Client: The target is a cytotoxin from the Parcubacteria group: MHLVVRTDDFKRALTRLPSRIRELCDRQLAILESDWRDPRLHTKKLRLRDEIYSFRITSSYRAQFYFSVENRIIVFDVDHRKDAYRKRRR

The starting nanobody, numbered sequentially, is: QVQLQESGGGLVQAGGSLRLSCAASGRTSGIVAMGWYRQAPGKERELVATIKVGGETKYADSVRGRFTIARDNAKNTVYLQMNSLNPEDTAVYYCNAKRVSGFDGERYDYWGQGTQVTVSS

Folding the sequences together gives this model.
């Protein structure tokens, strides 16, 4: 069990999402706090060396987190598949 | 986009100290590491110090024990405390931030304009 901390940037990103996605995110955050390895989260490690993880909100939305020095979970971003694609810039 | 603003450079006598600051603004979500690199005239840019969001630090051998990197996550700011400076530390110091795109895990590097540090004998 880890204390989950949401960054200000994450909170701002949430306000721009549809209300249904925000509600689903809140449920997933509660699960994350209880057990970050819960199968419902579909947690994956995005970058081995950087120790960055993501968890699923829906098939199109994922949020990202890392473990702090105090062993807390810091949730810092949430992205939609289309926005991540545009951010890639070939 | 991430913008990096360095400050704290200048002229100092050998044996002195300086504290560099670098503030990140813009799309700071996903910055997973920040650090300092330096480049002296006619030389390649070299790593000085880095700090990851989890707190892990790394230093060049030439600065270990003299320089300390720290990060204020609340302010998205990294600091480099430089003690016992010598003329070989004279260089332009560049702030670097490494950002990861959450969905694809792509890594981007951002650089400041640099700040001059000059150590006189």
């Amino acid at each position: 069990m880890h204390l989950v901390v949401r960054t200000d940037d994450f909170k701002r990103a949430l306000t721009r999402l549809p209300s249904r996605i925000r509600e689903l995110c809140d449920r997933q955050l509660a699960i994350l706090e209880s057990d970050w390895r819960d199968p419902r989260l579909h947690t994956k490690k995005l970058r081995l060396r950087d120790e960055i993880y993501s968890f699923r909100i829906t098939s199109s939305y994922r949020a990202q987190f890392y473990f702090s020095v105090e062993n807390r979970i810091i949730v810092f971003d949430v992205d939609h598949r289309k926005d991540a694609y545009r951010k890639r810039r070939r | 986009q991430v913008q990096l603003q360095e400050s704290g450079g200048g002229l100092v006598q050998a044996g002195g100290s300086l504290r560099l600051s670098c503030a990140a603004s813009g799309r700071t979500s996903g910055i997973v590491a920040m650090g300092w690199y330096r480049q002296a005239p006619g030389k390649e840019r070299e790593l000085v110090a880095t700090i990851k969001v989890g707190g892990e630090t790394k230093y060049a051998d030439s600065v270990r024990g003299r320089f300390t990197i720290a990060r204020d996550n609340a302010k998205n700011t990294v600091y480099l405390q430089m003690n016992s400076l010598n003329p070989e530390d004279t260089a332009v110091y560049y702030c670097n931030a490494k950002r990861v795109s959450g969905f694809d895990g792509e890594r981007y590097d951002y650089w400041g304009q640099g700040t001059q540090v000059t150590v006189s004998s």

Consultant: Every structure here, and every gain or loss in binding, is computed rather than measured.

Client: Is V53Q+R99Y a stronger binder than the starting sequence, or a weaker one?

Consultant: A weaker one, by prediction. In the parent sequence, CDR2's V53 rests against target Y66, while CDR3's R99 has no lasting partner. The variant cannot be placed reliably. Polar glutamine may suit that aromatic neighbor poorly, but either mutation could be responsible.

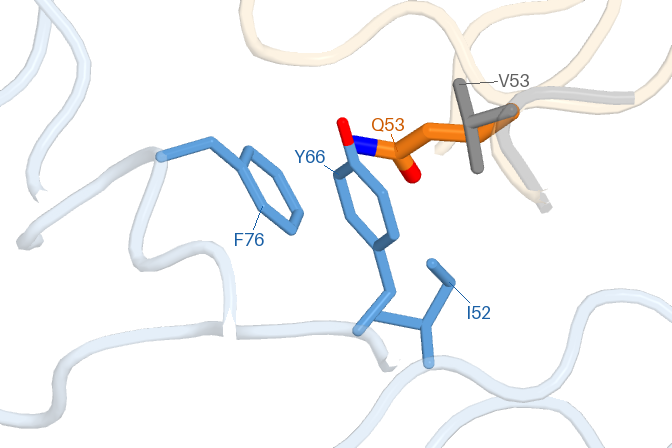
V53Q overlaid on the earlier pose near target I52, Y66 and F76, with the old side chain gray, the new one orange and target residues blue. Dashes in these pictures mark polar contacts in a single prediction; only those that persist from model to model count as bonds in the text.

Client: Should I consider G54S+G102Y a downgrade?

Consultant: Yes, a predicted downgrade. G54 in CDR2 grazes target F67 and V69, and G102 in CDR3 grazes target Q64 and D79. Replacing both glycines adds bulk and restricts the backbone, but no dependable pose emerges to show whether either effect matters.

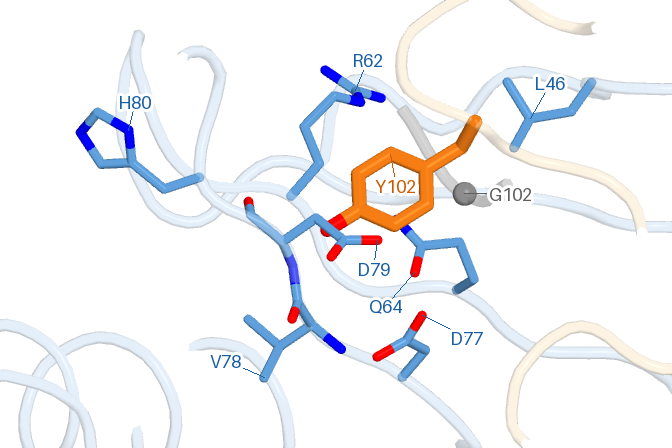
G102Y overlaid on the earlier pose near target R62, Q64 and D79.

Client: Is S29D+F103Y likely to gain or lose affinity?

Consultant: It is predicted to lose affinity, and its placement becomes uncertain. CDR1's S29 hydrogen-bonds to target D9, so aspartate could bring charge repulsion. CDR3's F103 lies against target R62, D79, H80, R81 and A84, where an added hydroxyl might also interfere.

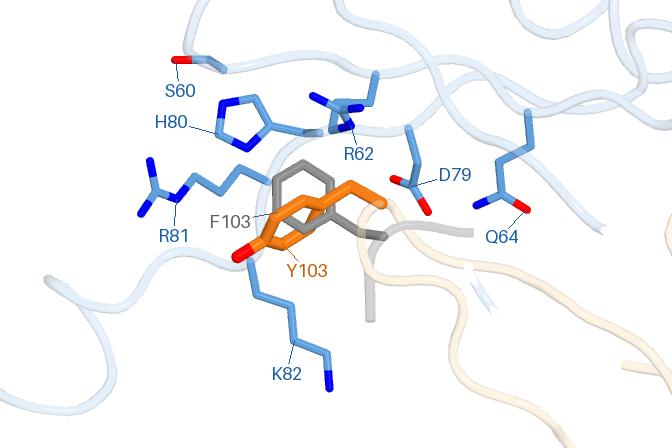
F103Y near target R62, D79, H80 and R81.

Client: Does S29W enhance binding?

Consultant: No, predicted binding diminishes. The small serine hydrogen-bonds to target D9, whereas tryptophan yields no credible pose. The ring is plausibly too bulky for that polar contact.

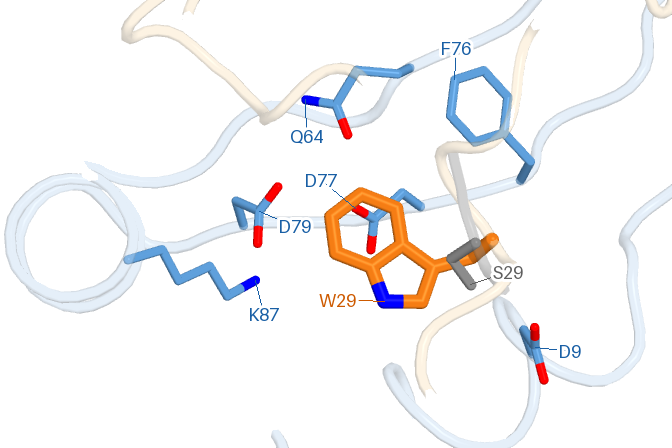
S29W overlaid on the earlier pose near target D9, F76 and D77.

Client: Is R99P+Y108V worse at binding than the parent sequence?

Consultant: Yes, it is modelled as worse, with no settled pose. Valine cannot reproduce Y108's hydrogen bond to the backbone of target R88, and proline at 99 could distort CDR3. The two effects cannot be separated.

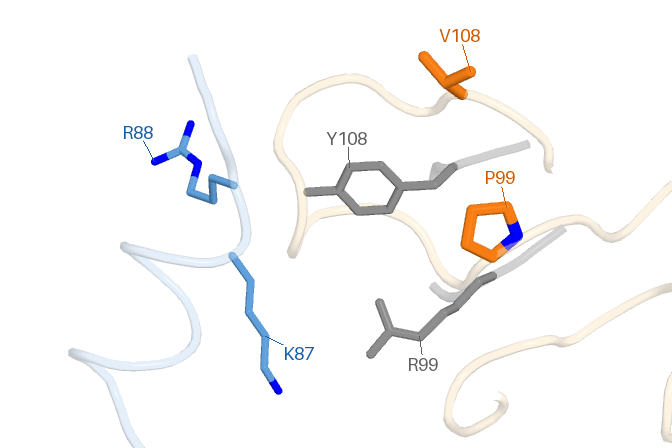
R99P+Y108V overlaid on the earlier pose near target K87 and R88.

Client: Should I prioritize V100R when choosing what to make?

Consultant: Yes, predicted binding rises sharply. In CDR3, V100 only leans on target R47. Arginine contacts target L46 and R47, forms a salt bridge with D50 and makes a backbone hydrogen bond to Q64. Reaching that acid apparently outweighs the nearby positive charge of R47.

The pose also shifts: binder R27 pairs with target D79, S29 trades a hydrogen bond to target D9 for one to D77, and K52 releases the backbone of target R49. This becomes the parent sequence.

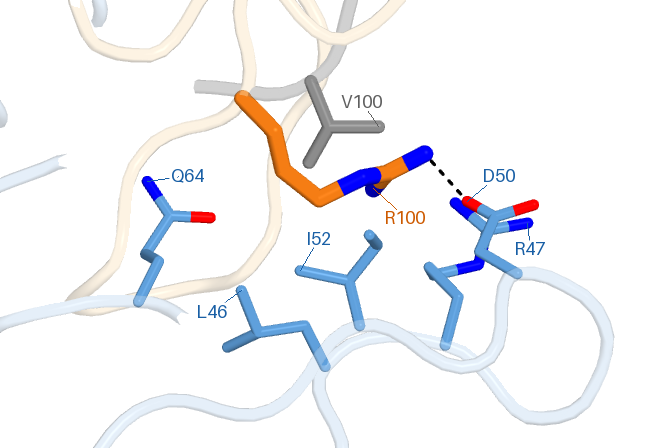
V100R among target L46, R47, D50 and Q64.

Client: Does G54H make a stronger binder or a weaker one?

Consultant: Neither; predicted binding is about equivalent. Histidine turns a glancing contact with target Y66 into real packing. However, binder R27 approaches the like-charged target R16, and binder Y108 leaves target K87, perhaps cancelling the benefit. The parent sequence stays.

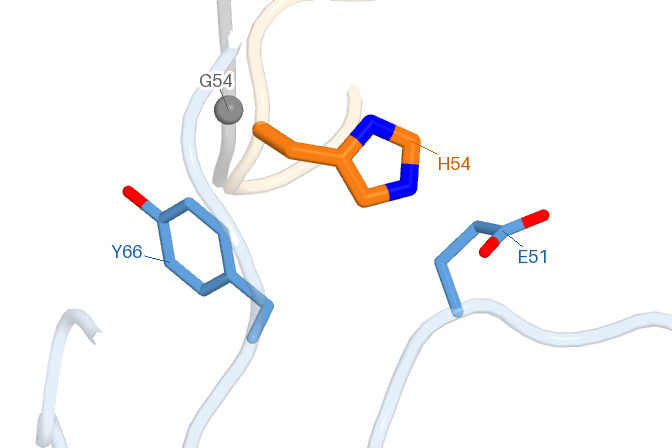
G54H beside target E51 and Y66.

Client: Would G30S be a downgrade?

Consultant: Yes, a large predicted downgrade. The backbone of G30 in CDR1 hydrogen-bonds to target D77, and with serine no reliable pose remains. Such a small addition doing so much suggests tight space, or a backbone shape that needs glycine.

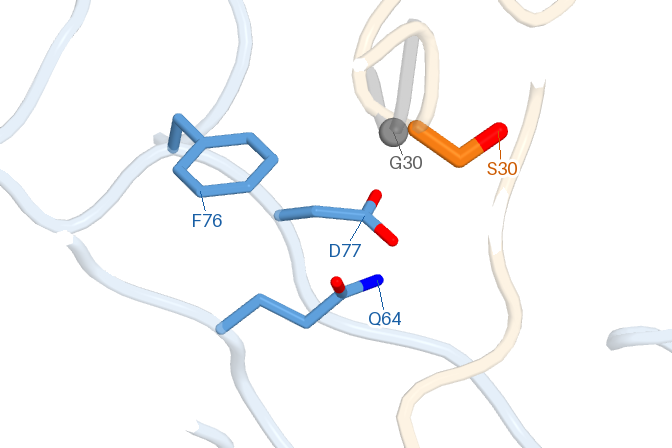
G30S near target Q64, F76 and D77.

Client: Would you expect S29I+G30L to gain or lose affinity?

Consultant: I expect a heavy loss. The parent sequence's S29 hydrogen-bonds to target D9 and D77, and G30 to D77. The variant, which cannot be placed with confidence, puts greasy side chains by those acids. Losing glycine alone might suffice, given G30S.

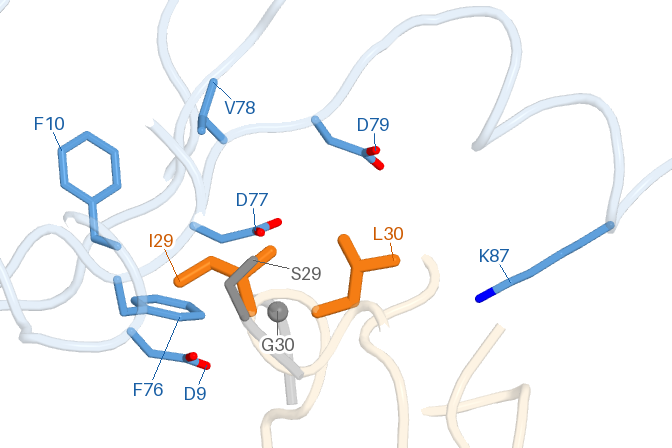
S29I+G30L overlaid on the earlier pose near target D9, F76 and D77.

Client: Is binding enhanced by I31V+S101K?

Consultant: No, it is greatly diminished in the prediction, and the pose is unresolved. CDR1's I31 only brushes target F76, and CDR3's S101 brushes target L46, Q64 and A84. Lysine might crowd that spot, but these faint contacts do not explain the loss.

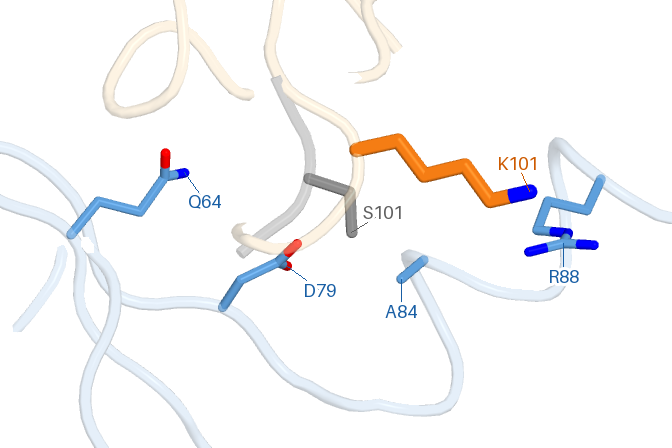
S101K overlaid on the earlier pose near target Q64, D79 and A84.

Client: Does K52L bind worse than the parent sequence?

Consultant: Yes, far worse by prediction, with no trustworthy pose. CDR2's K52 has no persistent target contact in the parent sequence, so the contacts offer no explanation. It may support the loop's shape.

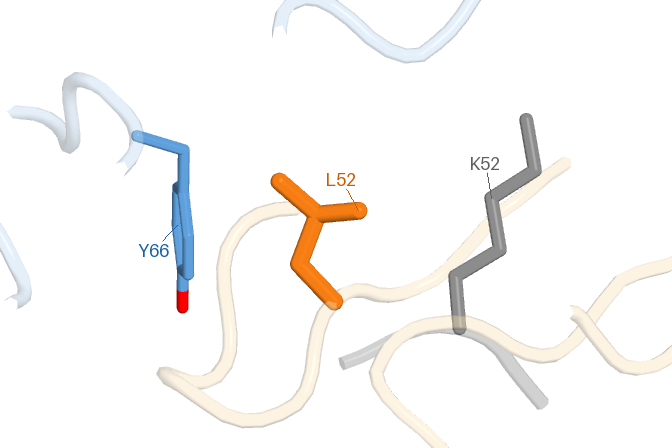
K52L near target Y66.

Client: Does G102I+F103A+E106D deserve priority?

Consultant: Yes, predicted binding rises, with a shifted pose. Isoleucine gives up G102's backbone hydrogen bonds to target S54 and R62 but nestles against target R62, Q64 and D77 through D79. Alanine sheds F103's broad contacts and makes a backbone-to-backbone hydrogen bond with target K82. Position 106 has no lasting contact either way.

CDR3 seems to move its bulk to a better spot, using the carbon portions of polar target residues, though no single mutation can be credited. All three enter the parent sequence.

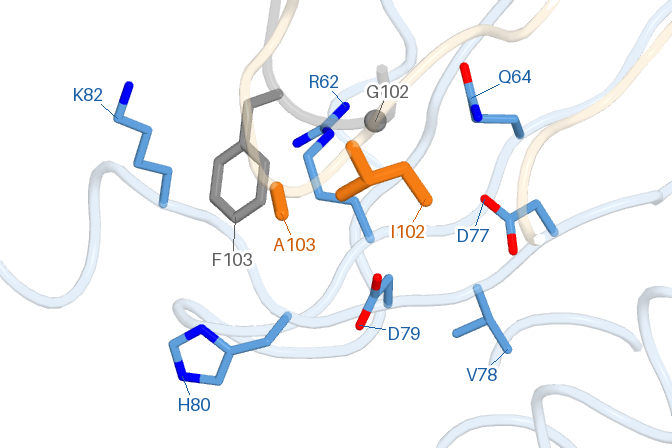
G102I+F103A near target R62, Q64, D79 and K82, with the old binder overlaid on the new pose.

Client: Is E56M+I102S stronger or weaker?

Consultant: Much weaker, as modelled. Methionine loses the hydrogen bond and packing that CDR2's E56 has with target Y66. Serine hydrogen-bonds to target Q64 and D77 but covers less of the strands than I102. The pose shifts, and its new contacts apparently cannot repay these losses.

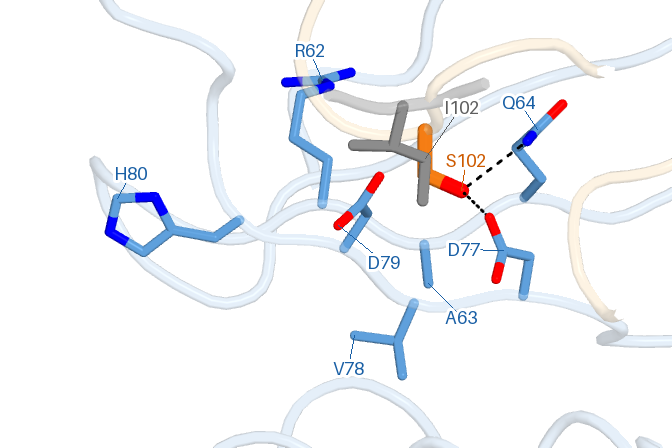
I102S near target R62, Q64, D77 and D79.

Client: Should R100V+I102G+D106E count as a downgrade?

Consultant: Yes, a steep predicted one. These reversions shift the pose. Valine contacts target I52 but loses arginine's links to D50 and Q64, while glycine replaces isoleucine's packing with backbone hydrogen bonds to target Q64 and D77. E106 gains a salt bridge with target K82, evidently not enough. This fits the earlier value of R100.

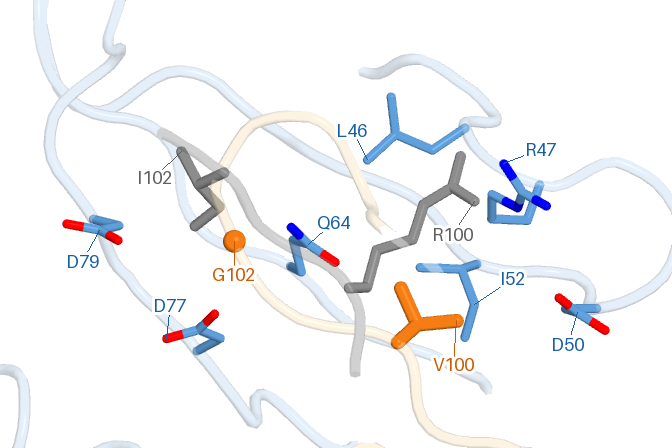
R100V+I102G near target D50, I52, Q64 and D77.

Client: Is V32I likely to gain or lose affinity?

Consultant: Likely neither; predicted affinity holds. CDR1's V32 sits against target Y66 and F76, and isoleucine against I52 and F76, seemingly an even hydrophobic exchange. Binder R99 and R100 gain polar contacts without a clear benefit, so the parent sequence keeps valine.

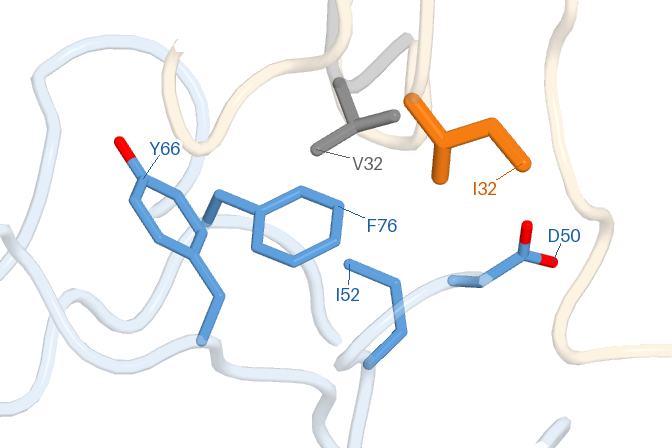
V32I among target I52, Y66 and F76.

Client: Does V53I+G54H enhance binding?

Consultant: Yes, predicted binding is enhanced. V53 touches target F76, while the longer isoleucine reaches both F76 and Y66. Histidine replaces G54's backbone hydrogen bond to Y66 with packing against target E51 and Y66 and a hydrogen bond to the backbone of D50.

Fuller coverage of the aromatic patch probably helps. G54H alone was neutral on an earlier parent sequence, so the gain may need isoleucine or the combination. Both are carried forward.

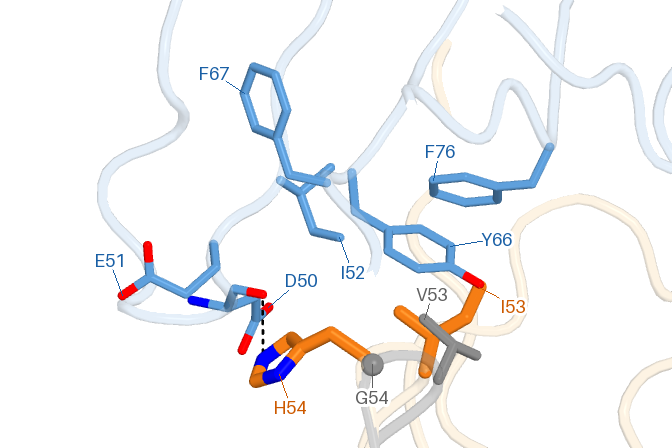
V53I+G54H near target D50, E51, Y66 and F76, with the old binder overlaid on the new pose.

Client: Is G30K+I53M worse than the parent sequence?

Consultant: Yes, it is predicted to be much worse, without a convincing pose. G30 lightly contacts target F76 and D77, and I53 fits against Y66 and F76. Flexible methionine may fit less snugly, but the earlier G30S result suggests that replacing glycine could be enough.

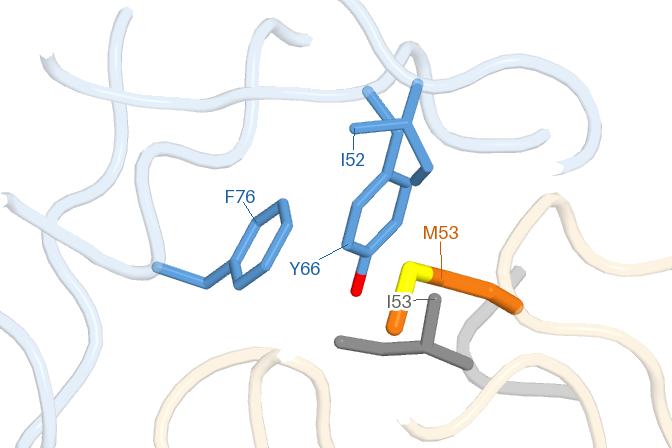
I53M near target I52, Y66 and F76.

Client: Should I prioritize K98T+R107D?

Consultant: Yes, computed binding rises. In CDR3, R107 pairs with target D50, whereas aspartate pairs with target R47. Binder R100 regains its salt bridge with D50 and backbone hydrogen bond to Q64, though it loses L46 and sits near R47.

The charge reversal plausibly gives each charged target residue its own partner. Position 98 has no steady contact before or after, but could contribute indirectly. Both mutations join the parent sequence.

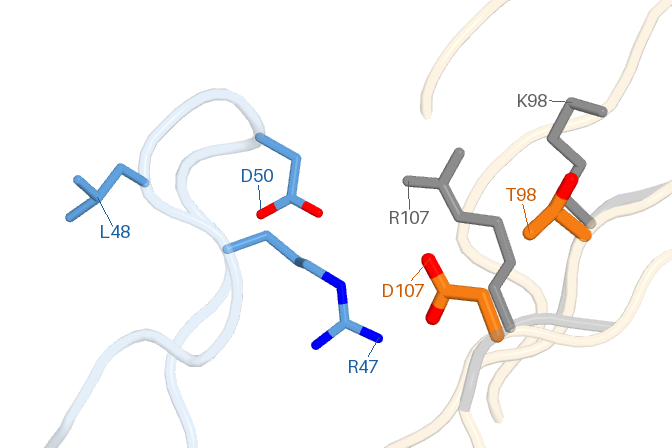
K98T+R107D near target R47 and D50.

Client: Is D104V+D106E a stronger binder or a weaker one?

Consultant: A far weaker one in the prediction. Position 104 remains without a steady partner, and 106 still only skims target R47. The losses lie elsewhere: binder R99's salt bridge with target D77, and the backbone hydrogen bonds from R100 to target Q64 and A103 to target K82. These aspartates may help shape CDR3, although their roles are not separated.

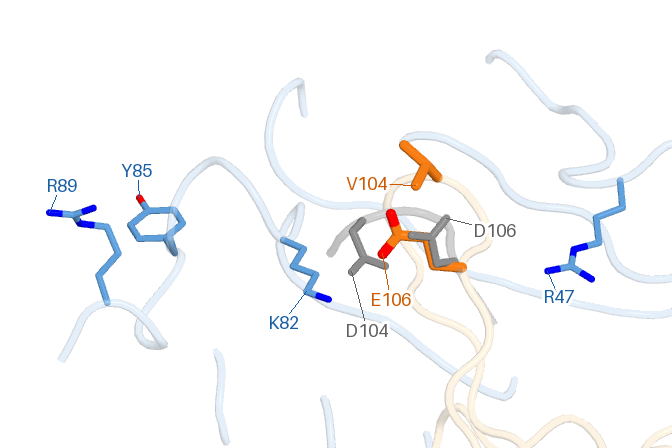
D104V+D106E near target R47 and K82.

Client: Which design comes out best overall?

Consultant: The one carrying V53I+G54H+K98T+V100R+G102I+F103A+E106D+R107D has a confidently modelled interface and is predicted to bind far better than the start: QVQLQESGGGLVQAGGSLRLSCAASGRTSGIVAMGWYRQAPGKERELVATIKIHGETKYADSVRGRFTIARDNAKNTVYLQMNSLNPEDTAVYYCNATRRSIADGDDYDYWGQGTQVTVSS

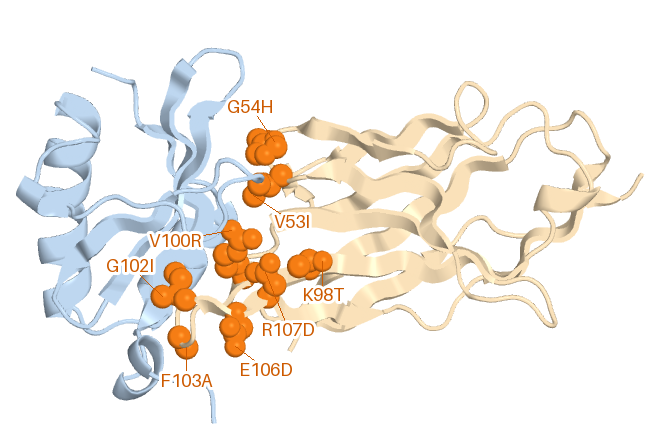
The final complex, with the target pale blue, the binder pale orange and side chains that differ from the start as orange spheres.

Client: What does this target want from a binder?

Consultant: The predictions favor matched charges in CDR3: R100 for the target's loop residue D50, D107 for R47, and R99 for D77. They favor a branched hydrophobic residue at 102 lying across the target's strands, beside a small A103 whose backbone meets target K82.

The target's I52, Y66 and F76 patch suits valine or isoleucine at binder position 32, and isoleucine at 53 alongside H54. In CDR1, small polar S29 suits target D9 and D77, while R27 pairs with target D79.

The predictions argue against bulk at 29, replacing G30, and leucine at 52. Stripping down 100 and 102 together also fares poorly, as does changing D104 and D106 together, so even residues with little target contact deserve caution.